# Designing a nanobody against a Pseudomonas Ig-like domain

Target, a bacterial Ig-like domain-containing protein from Pseudomonas: MVTSQGDDNMATSTQELKAPKIDEPSEGARVENQVRFKGAGVPGATVQITKVEDQHLVLTTLVLADGTWAGTANENLEGLITVSAFQTLNQNTSPASPHRKFTVK

Starting nanobody: EVQLQESGGGLVQAGGSLRLSCAASGSITGNVIYGWYRQAPGKQREVVAVIDNNRETQYVDSVKGRFTISRDNAKNTVYLQMNSLKPEDTAVYYCNVLEVLLRKYGEWGKGTLVTVSS

Here is the predicted structure of the unmutated complex.
């Protein structure tokens, strides 16, 4: 079911859920634990952030009505971290976002 | 493929409680996120609550403080305790599991109807 399609909604691809955006940590940032993530997505979706190397789940959070999401990593991270995010809405799953690299000290 | 079967719905007066159960069967590997979703007549299915491998939970604002999601990994079962029910909670409730590595949900079940009368 697609709420925004044709008469329903929107935008460009009404059947395709776009990857979420990771805004923080910024590329190349040096951050401390507990690592906070922030970004944008489709209101009502869930966002999953995983480490690229082993696909370990770092955070699940919900996209708010204003299209933003935020959350704190579910455990301490160490060293150079590469993550990617995807979002899900209803039965649709987005592609993964571009990789985000940052360092935890 | 993972199959889901919901149970526990019914008719309840406003202010009442229900406990929903969801049994997952099939092959599940790796990190998963269980969730409860609901669909009211004429509306899209929406997320209600999710729970990850570390038992971290997230809830939509309209149910925070009233609903609790939990999981029993040994039984591959997820629960939704719904307290202080309101007429606007009336919907068909579905559970599903997201296999994080595959970025794939299991097959949606038929759901279980919750009707909250005033």
């Amino acid at each position: 079911m697609v709420t925004s399609q044709g008469d329903d909604n929107m935008a460009t691809s009404t059947q395709e859920l776009k990857a979420p955006k990771i805004d923080e940590p910024s590329e190349g940032a040096r951050v401390e634990n507990q690592v906070r993530f922030k970004g944008a997505g489709v209101p009502g979706a869930t966002v999953q952030i995983t480490k690229v190397e082993d696909q370990h789940l770092v955070l699940t959070t919900l996209v708010l009505a204003d299209g933003t999401w935020a959350g704190t990593a579910n455990e301490n991270l160490e060293g150079l971290i590469t993550v990617s995010a995807f979002q899900t809405l209803n039965q649709n799953t987005s592609p993964a976002s571009p990789h985000r690299k940052f360092t935890v000290k | 493929e993972v199959q889901l079967q919901e149970s526990g719905g019914g008719l309840v007066q406003a202010g009442g409680s229900l406990r929903l159960s969801c049994a997952a069967s099939g092959s599940i590997t790796g990190n998963v996120i269980y969730g409860w979703y609901r669909q009211a007549p004429g509306k899209q299915r929406e997320v209600v609550a999710v729970i990850d491998n570390n038992r971290e939970t997230q809830y939509v604002d309209s149910v925070k403080g009233r609903f609790t999601i939990s999981r029993d990994n040994a039984k591959n079962t997820v629960y939704l305790q719904m307290n202080s029910l309101k007429p606007e909670d009336t919907a068909v409730y579905y559970c599903n599991v997201l296999e994080v590595l595959l970025r794939k949900y299991g097959e949606w079940g038929k759901g279980t109807l919750v009707t909250v009368s005033s």

The target site spans strand residues, including Q48, T60, L62, F86 and T88, and loop residues, including Q55, L57, N74 and Q91. All three of the nanobody's binding loops (CDRs) contribute, along with its framework residues V47 and W108.

All structures and changes in binding here are computed, not measured. Numbering is sequential along each chain, with no antibody scheme. Each variant is compared with its parent, the best design so far.

## 1. L98V/R103H

In CDR3, L98 rests against target Q48, F86 and T88, while R103 contacts F86 and forms a backbone hydrogen bond to T93. What happens when both shrink?

Prediction: The variant is predicted to bind far more weakly. It cannot be placed reliably on the target, so lost packing around F86 is only a possible cause.

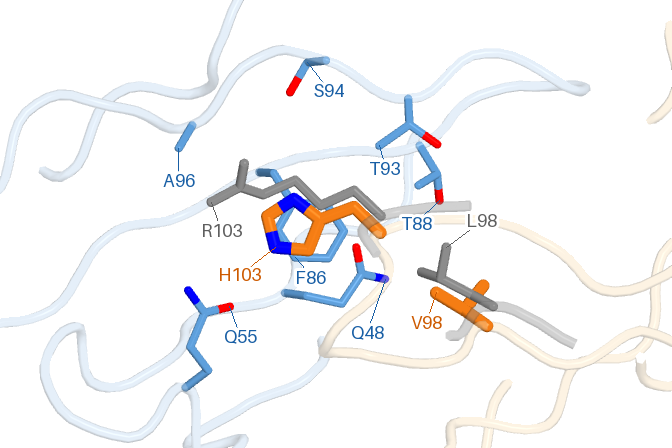
L98V/R103H, with old side chains gray, new ones orange, and target residues including Q48, F86 and T93 blue. Each close-up shows one of several predicted models, with close polar atoms joined by dashes; the text goes by what most predictions agree on, which may be fewer bonds.

## 2. I33V/L101S

I33 in CDR1 touches target Q48, L57 and T60, and L101 in CDR3 touches Q55. How do smaller residues fare here?

Prediction: The pair outperforms in silico and becomes the parent. V33 keeps only target T60, and S101 keeps Q55. Binder N31 and W108 gain hydrogen bonds to the target's L57 backbone and Q91, respectively, suggesting that less bulk lets other residues settle in.

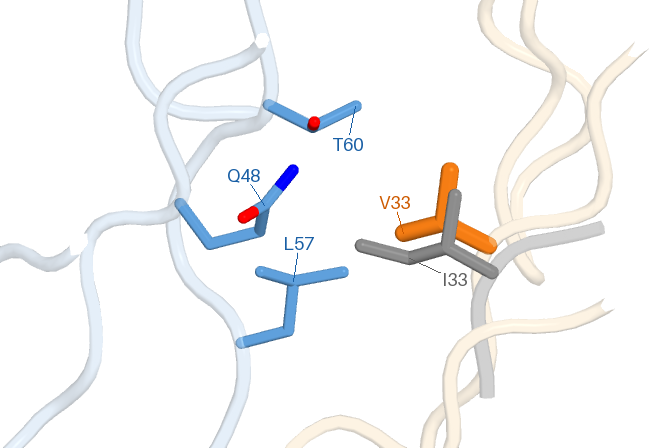
I33V beside target Q48, L57 and T60.

## 3. N54H/Y105W

N54 in CDR2 hydrogen-bonds to the backbone of target N74. Y105 in CDR3 bonds to target T88 and lies against Q91. What do larger, aromatic residues do?

Prediction: They are predicted to be tolerated, with no clear gain, so the parent stays. H54 bonds to target N74, while W105 touches T88 and Q91 without the hydrogen bond. Gains and losses may cancel.

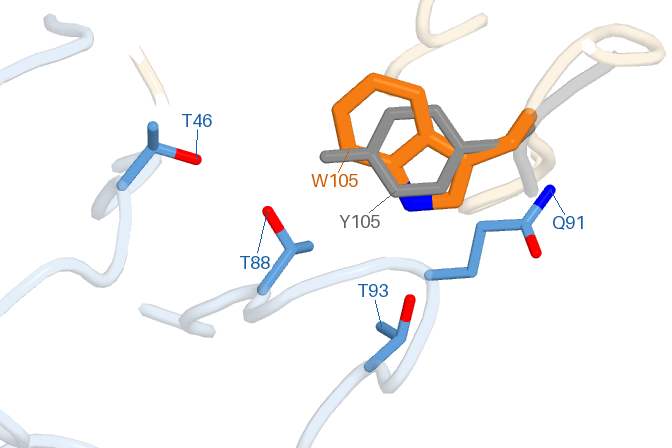
Y105W near target T88, Q91 and T93.

## 4. N54S/V100S

Binder N54 bonds to target N74, and V100 in CDR3 sits against target L57 and F86. Does serine suit these positions?

Prediction: The substitutions are expected to reduce affinity sharply. S54 has no lasting contact, and S100 only grazes target Q48 and L57. A small polar residue probably cannot replace valine's hydrophobic packing.

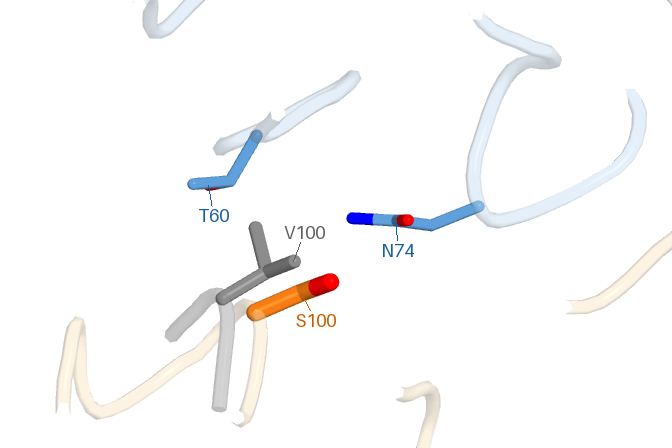
V100S with target T60 and N74, the old binder overlaid on the new pose.

## 5. D52S/V100T

D52 in CDR2 hydrogen-bonds to target N74, while binder V100 meets L57 and F86. What follows from giving each a hydroxyl group?

Prediction: This is predicted to be severely damaging, and no dependable pose emerges. Serine may be too short for target N74, or threonine too polar despite its valine-like shape.

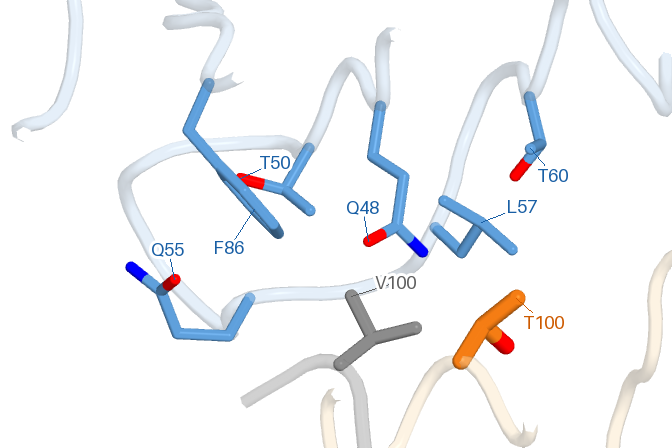
V100T with target Q48, L57 and F86.

## 6. V50H/Y105L

V50 in CDR2 skims target T46, T60 and L62, and binder Y105 engages T88 and Q91. How do histidine and leucine compare?

Prediction: The variant underperforms badly in silico. Its placement is too uncertain for contacts to explain why.

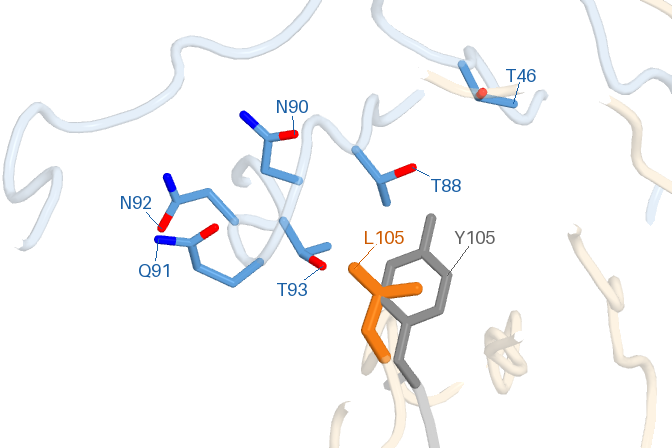
Y105L with target T88, N90 and Q91.

## 7. N54S/L98M

Binder N54 bonds to the target's N74 backbone, and binder L98 leans on Q48 and F86. Can serine and a flexible methionine stand in?

Prediction: Much weaker binding is predicted. S54 hardly reaches target N74, M98 trades Q48 for T88, and binder N31 loses its bond to L57. Either substitution could be loosening the fit.

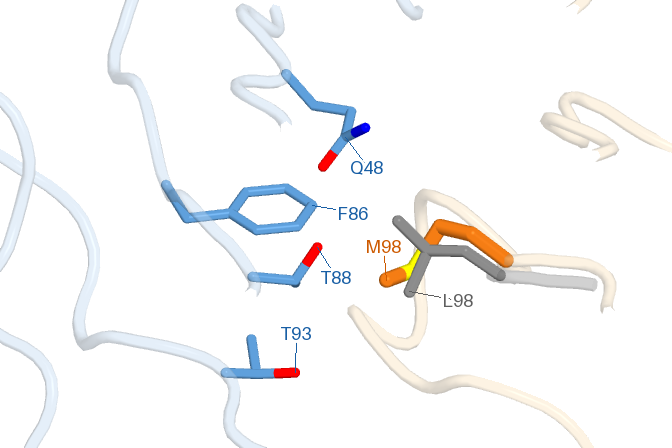
L98M among target Q48, F86 and T88.

## 8. L98I/R103Q

Binder L98 contacts target Q48 and F86, while R103 spans target F86 and T93. What comes of moving the leucine's branch and removing the arginine's charge?

Prediction: The pair is expected to reduce affinity greatly. I98 keeps both contacts and adds target T88, but Q103 loses T93, and binder W108 leaves Q91. A looser hold on that target loop may be responsible.

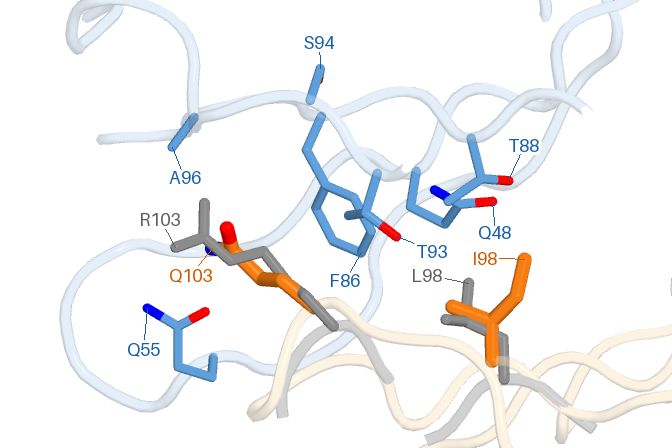
L98I/R103Q with target Q48, F86, T88 and T93.

## 9. S101N/R103F

Binder S101 touches target Q55, and R103 lies along target F86 and T93. How does CDR3 respond to an amide and an aromatic ring?

Prediction: The change is predicted to be highly damaging. The pose shifts, with F103 on target T46 and Q48 and N101 just brushing L57. Phenylalanine apparently does not take over arginine's role.

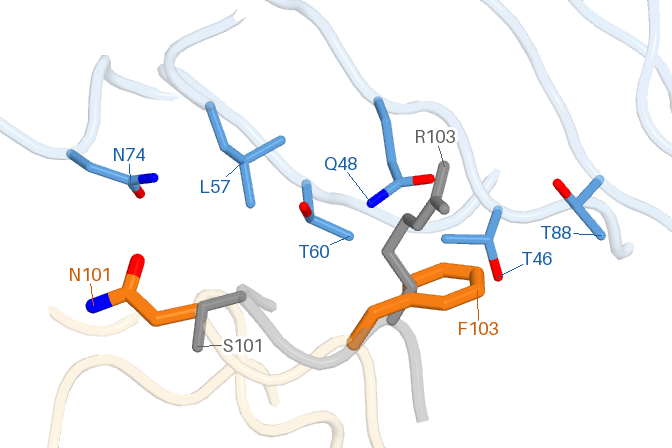
S101N/R103F with target T46, Q48 and L57, the old binder overlaid on the new pose.

## 10. N54V/Y105I

Binder N54 and Y105 hydrogen-bond to target N74 and T88, respectively, and Y105 also touches Q91. What if both become branched and nonpolar?

Prediction: This variant is predicted to bind more tightly and becomes the parent. V54 rests on target N74 and I105 on Q91, while binder V50 gains L62 and W108 moves from Q91 to N90. Packing seems to outweigh the lost hydrogen bonds.

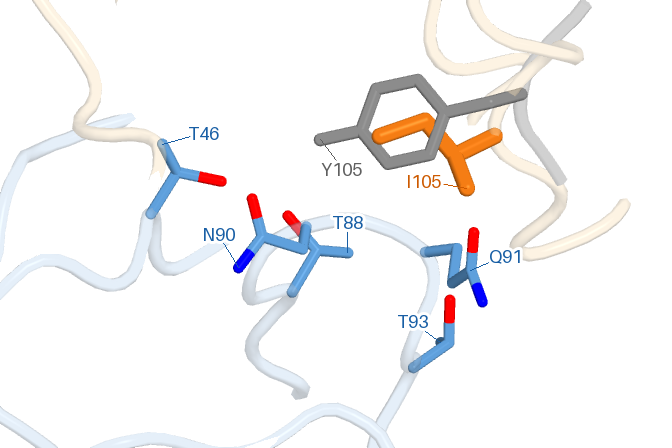
Y105I near target T88, N90 and Q91.

## 11. Q58R/Y59F/R103K

In CDR2, Q58 lies against target T61 and L62, and Y59 grazes L62. Binder R103 contacts target F86. What do these substitutions do together?

Prediction: They underperform heavily in silico. In a different pose, R58 meets target L64, T68, W69 and A70, F59 skims L64, and K103 has no stable partner. The new contacts seem a poor exchange for the old arrangement.

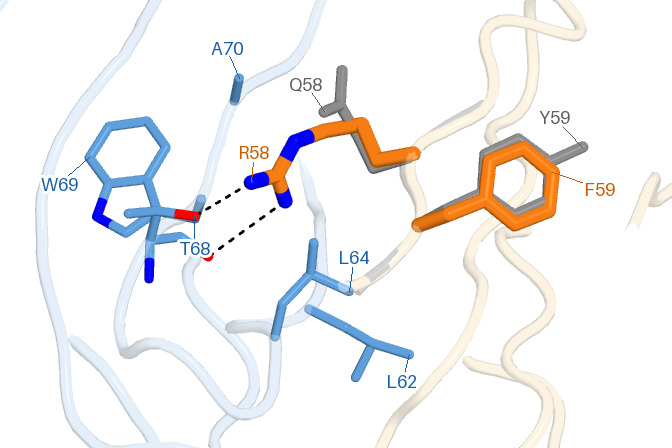
Q58R/Y59F with target L64, T68 and W69, the old binder overlaid on the new pose.

## 12. Y59L/L98V

Binder Y59 lightly touches target L62, while L98 sits against target Q48, F86 and T88. What does trimming both do?

Prediction: The variant is predicted to bind more weakly. The nanobody repositions, with V98 on target L62 and L59 near L64. Valine may fit the leucine's site poorly, though its effect is not isolated.

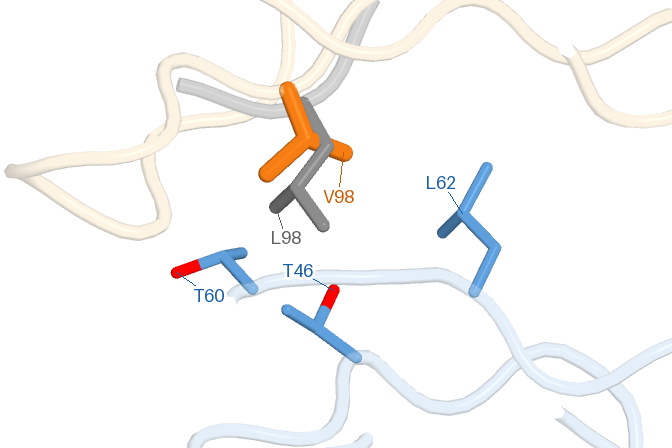
L98V with target T46, T60 and L62, the old binder overlaid on the new pose.

## 13. N31R/S101K

Binder N31 touches target L57 and bonds to its backbone, while S101 only brushes target Q55. Do long, positive side chains matter here?

Prediction: Affinity is expected to stay about level, and the parent is kept. R31 bonds to target H56 instead, and K101 reaches Q55. This loop appears to allow alternative contacts.

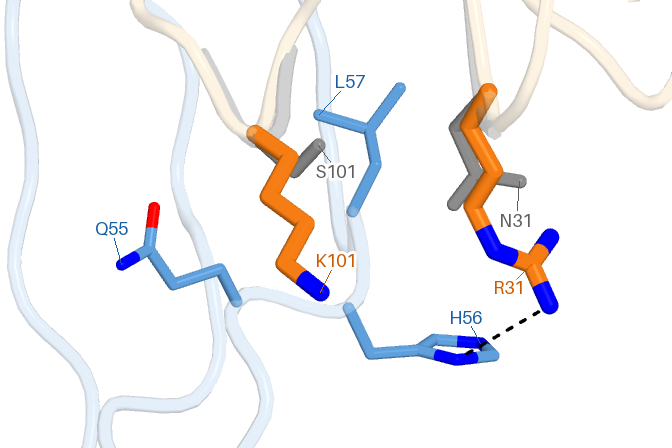
N31R/S101K beside target Q55, H56 and L57.

## 14. V50M/N53T/I105L

Binder V50 contacts target T60 and L62, N53 in CDR2 skims L57 and N74, and I105 meets Q91. What results from changing their shapes while keeping similar polarity?

Prediction: The trio is predicted to be very damaging. M50 adds target T46, T53 makes no lasting contact, and L105 switches to T88. Binder V33 loses T60 and D52 loses its N74 bond, perhaps because methionine crowds the interface.

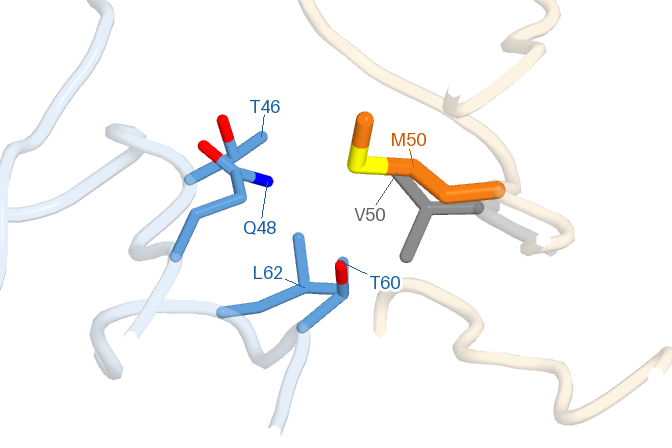
V50M with target T46, T60 and L62.

## 15. V100F/R103W

Binder V100 touches target L57, and R103 touches target F86. How do large aromatics fare against these hydrophobic partners?

Prediction: The variant underperforms in silico. F100 contacts target L57 and N74, and W103 contacts Q48, L57 and F86, but in another pose. The rings may be too bulky for the parent's arrangement.

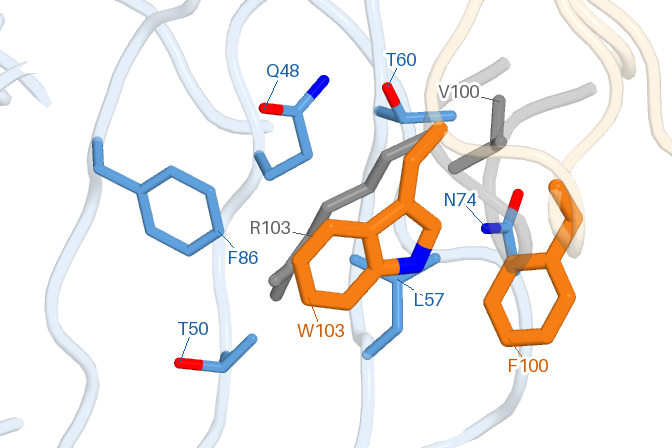
V100F/R103W with target Q48, L57, N74 and F86, the old binder overlaid on the new pose.

## 16. D52N/S101R/R103K

Binder D52 bonds to target N74, S101 grazes Q55, and R103 rests on F86. What does this more positive combination do?

Prediction: It is expected to reduce affinity steeply. N52 loses the bond to target N74, R101 still scarcely reaches Q55, and K103 keeps F86. The lost bond is a plausible cause, although lysine may also be an imperfect substitute for arginine.

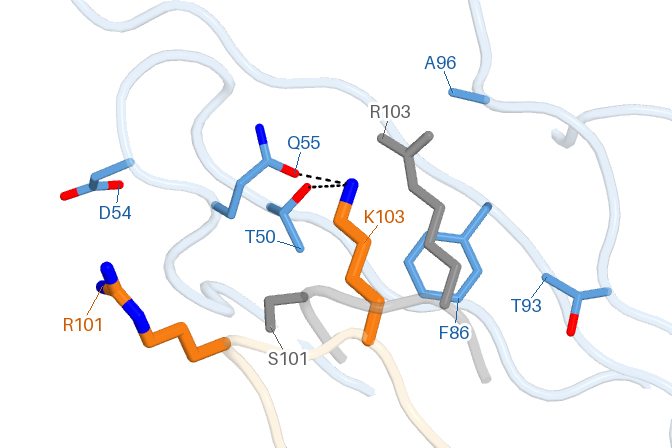
S101R/R103K with target Q55, F86 and T93.

## 17. Y59V/L98W

Binder Y59 skims target L62, and L98 nestles against target Q48, F86 and T88. What if the first shrinks and the second grows?

Prediction: Binding is predicted to be far weaker. The pose changes, leaving W98 only faintly touching target Q48 and V59 still skimming L62. Tryptophan is probably too large for the leucine's site.

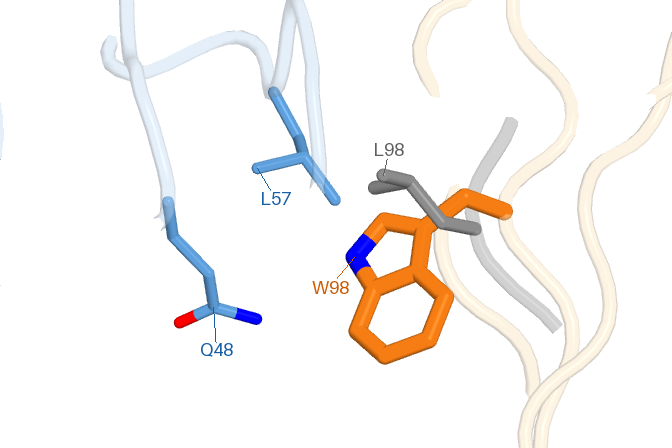
L98W with target Q48 and L57, the old binder overlaid on the new pose.

## 18. E56K/T57P/Q58E

In CDR2, E56 brushes target N74, T57 has no stable partner, and Q58 contacts target T61 and L62. What do altered charges around a proline bring?

Prediction: The substitutions are expected to enhance affinity and are kept. K56 hydrogen-bonds to target N74 and the T72 backbone, while E58 retains T61 and L62. Lysine's long reach and donor group may explain the gain, though P57, still without a partner, could help by stiffening the backbone.

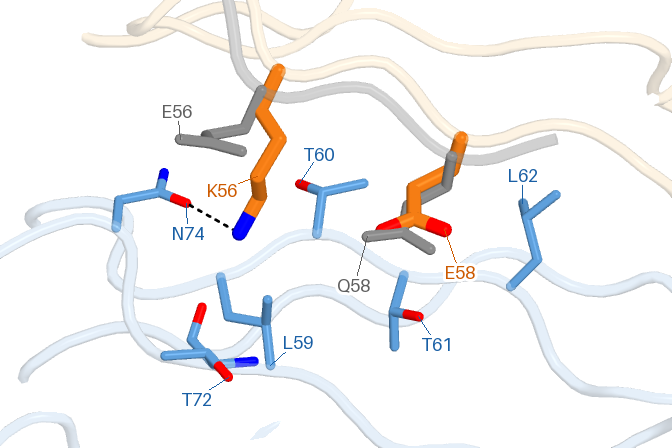
E56K/Q58E with target T61, L62, T72 and N74.

## The final design

Variant 18 is the best overall and far outperforms the start in silico. It carries I33V/N54V/E56K/T57P/Q58E/L101S/Y105I, and its interface is modelled with confidence.

Final sequence: EVQLQESGGGLVQAGGSLRLSCAASGSITGNVVYGWYRQAPGKQREVVAVIDNVRKPEYVDSVKGRFTISRDNAKNTVYLQMNSLKPEDTAVYYCNVLEVSLRKIGEWGKGTLVTVSS

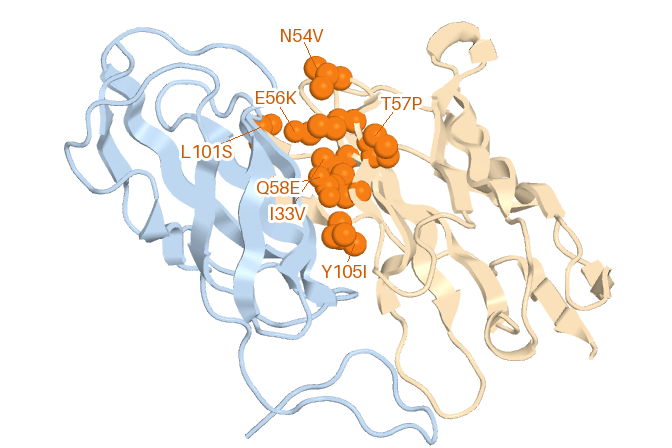
The final complex, with the target pale blue, the binder pale orange, and side chains that differ from the start as orange spheres.

## What this target wants

Substitutions always came in groups, so individual preferences are inferred. In CDR3, the predictions favor medium-sized hydrophobic residues, L98 against target Q48, F86 and T88 and V100 against L57 and F86, with R103 also on F86. Every variant replacing one of these underperforms. Nearby, binder I105 and W108 cover target T88, N90 and Q91.

In CDR2, they favor hydrogen bonds to target N74 from D52, N53 and K56, with nonpolar V54 alongside. Compact binder V33 and V50 suit target T60 and L62, while binder positions 31 and 101 accept short polar or long basic residues.

The predictions argue against aromatics at binder positions 98, 100 and 103, polar residues at 100, larger residues at 50, serine at 54, leucine at 105, and replacing D52.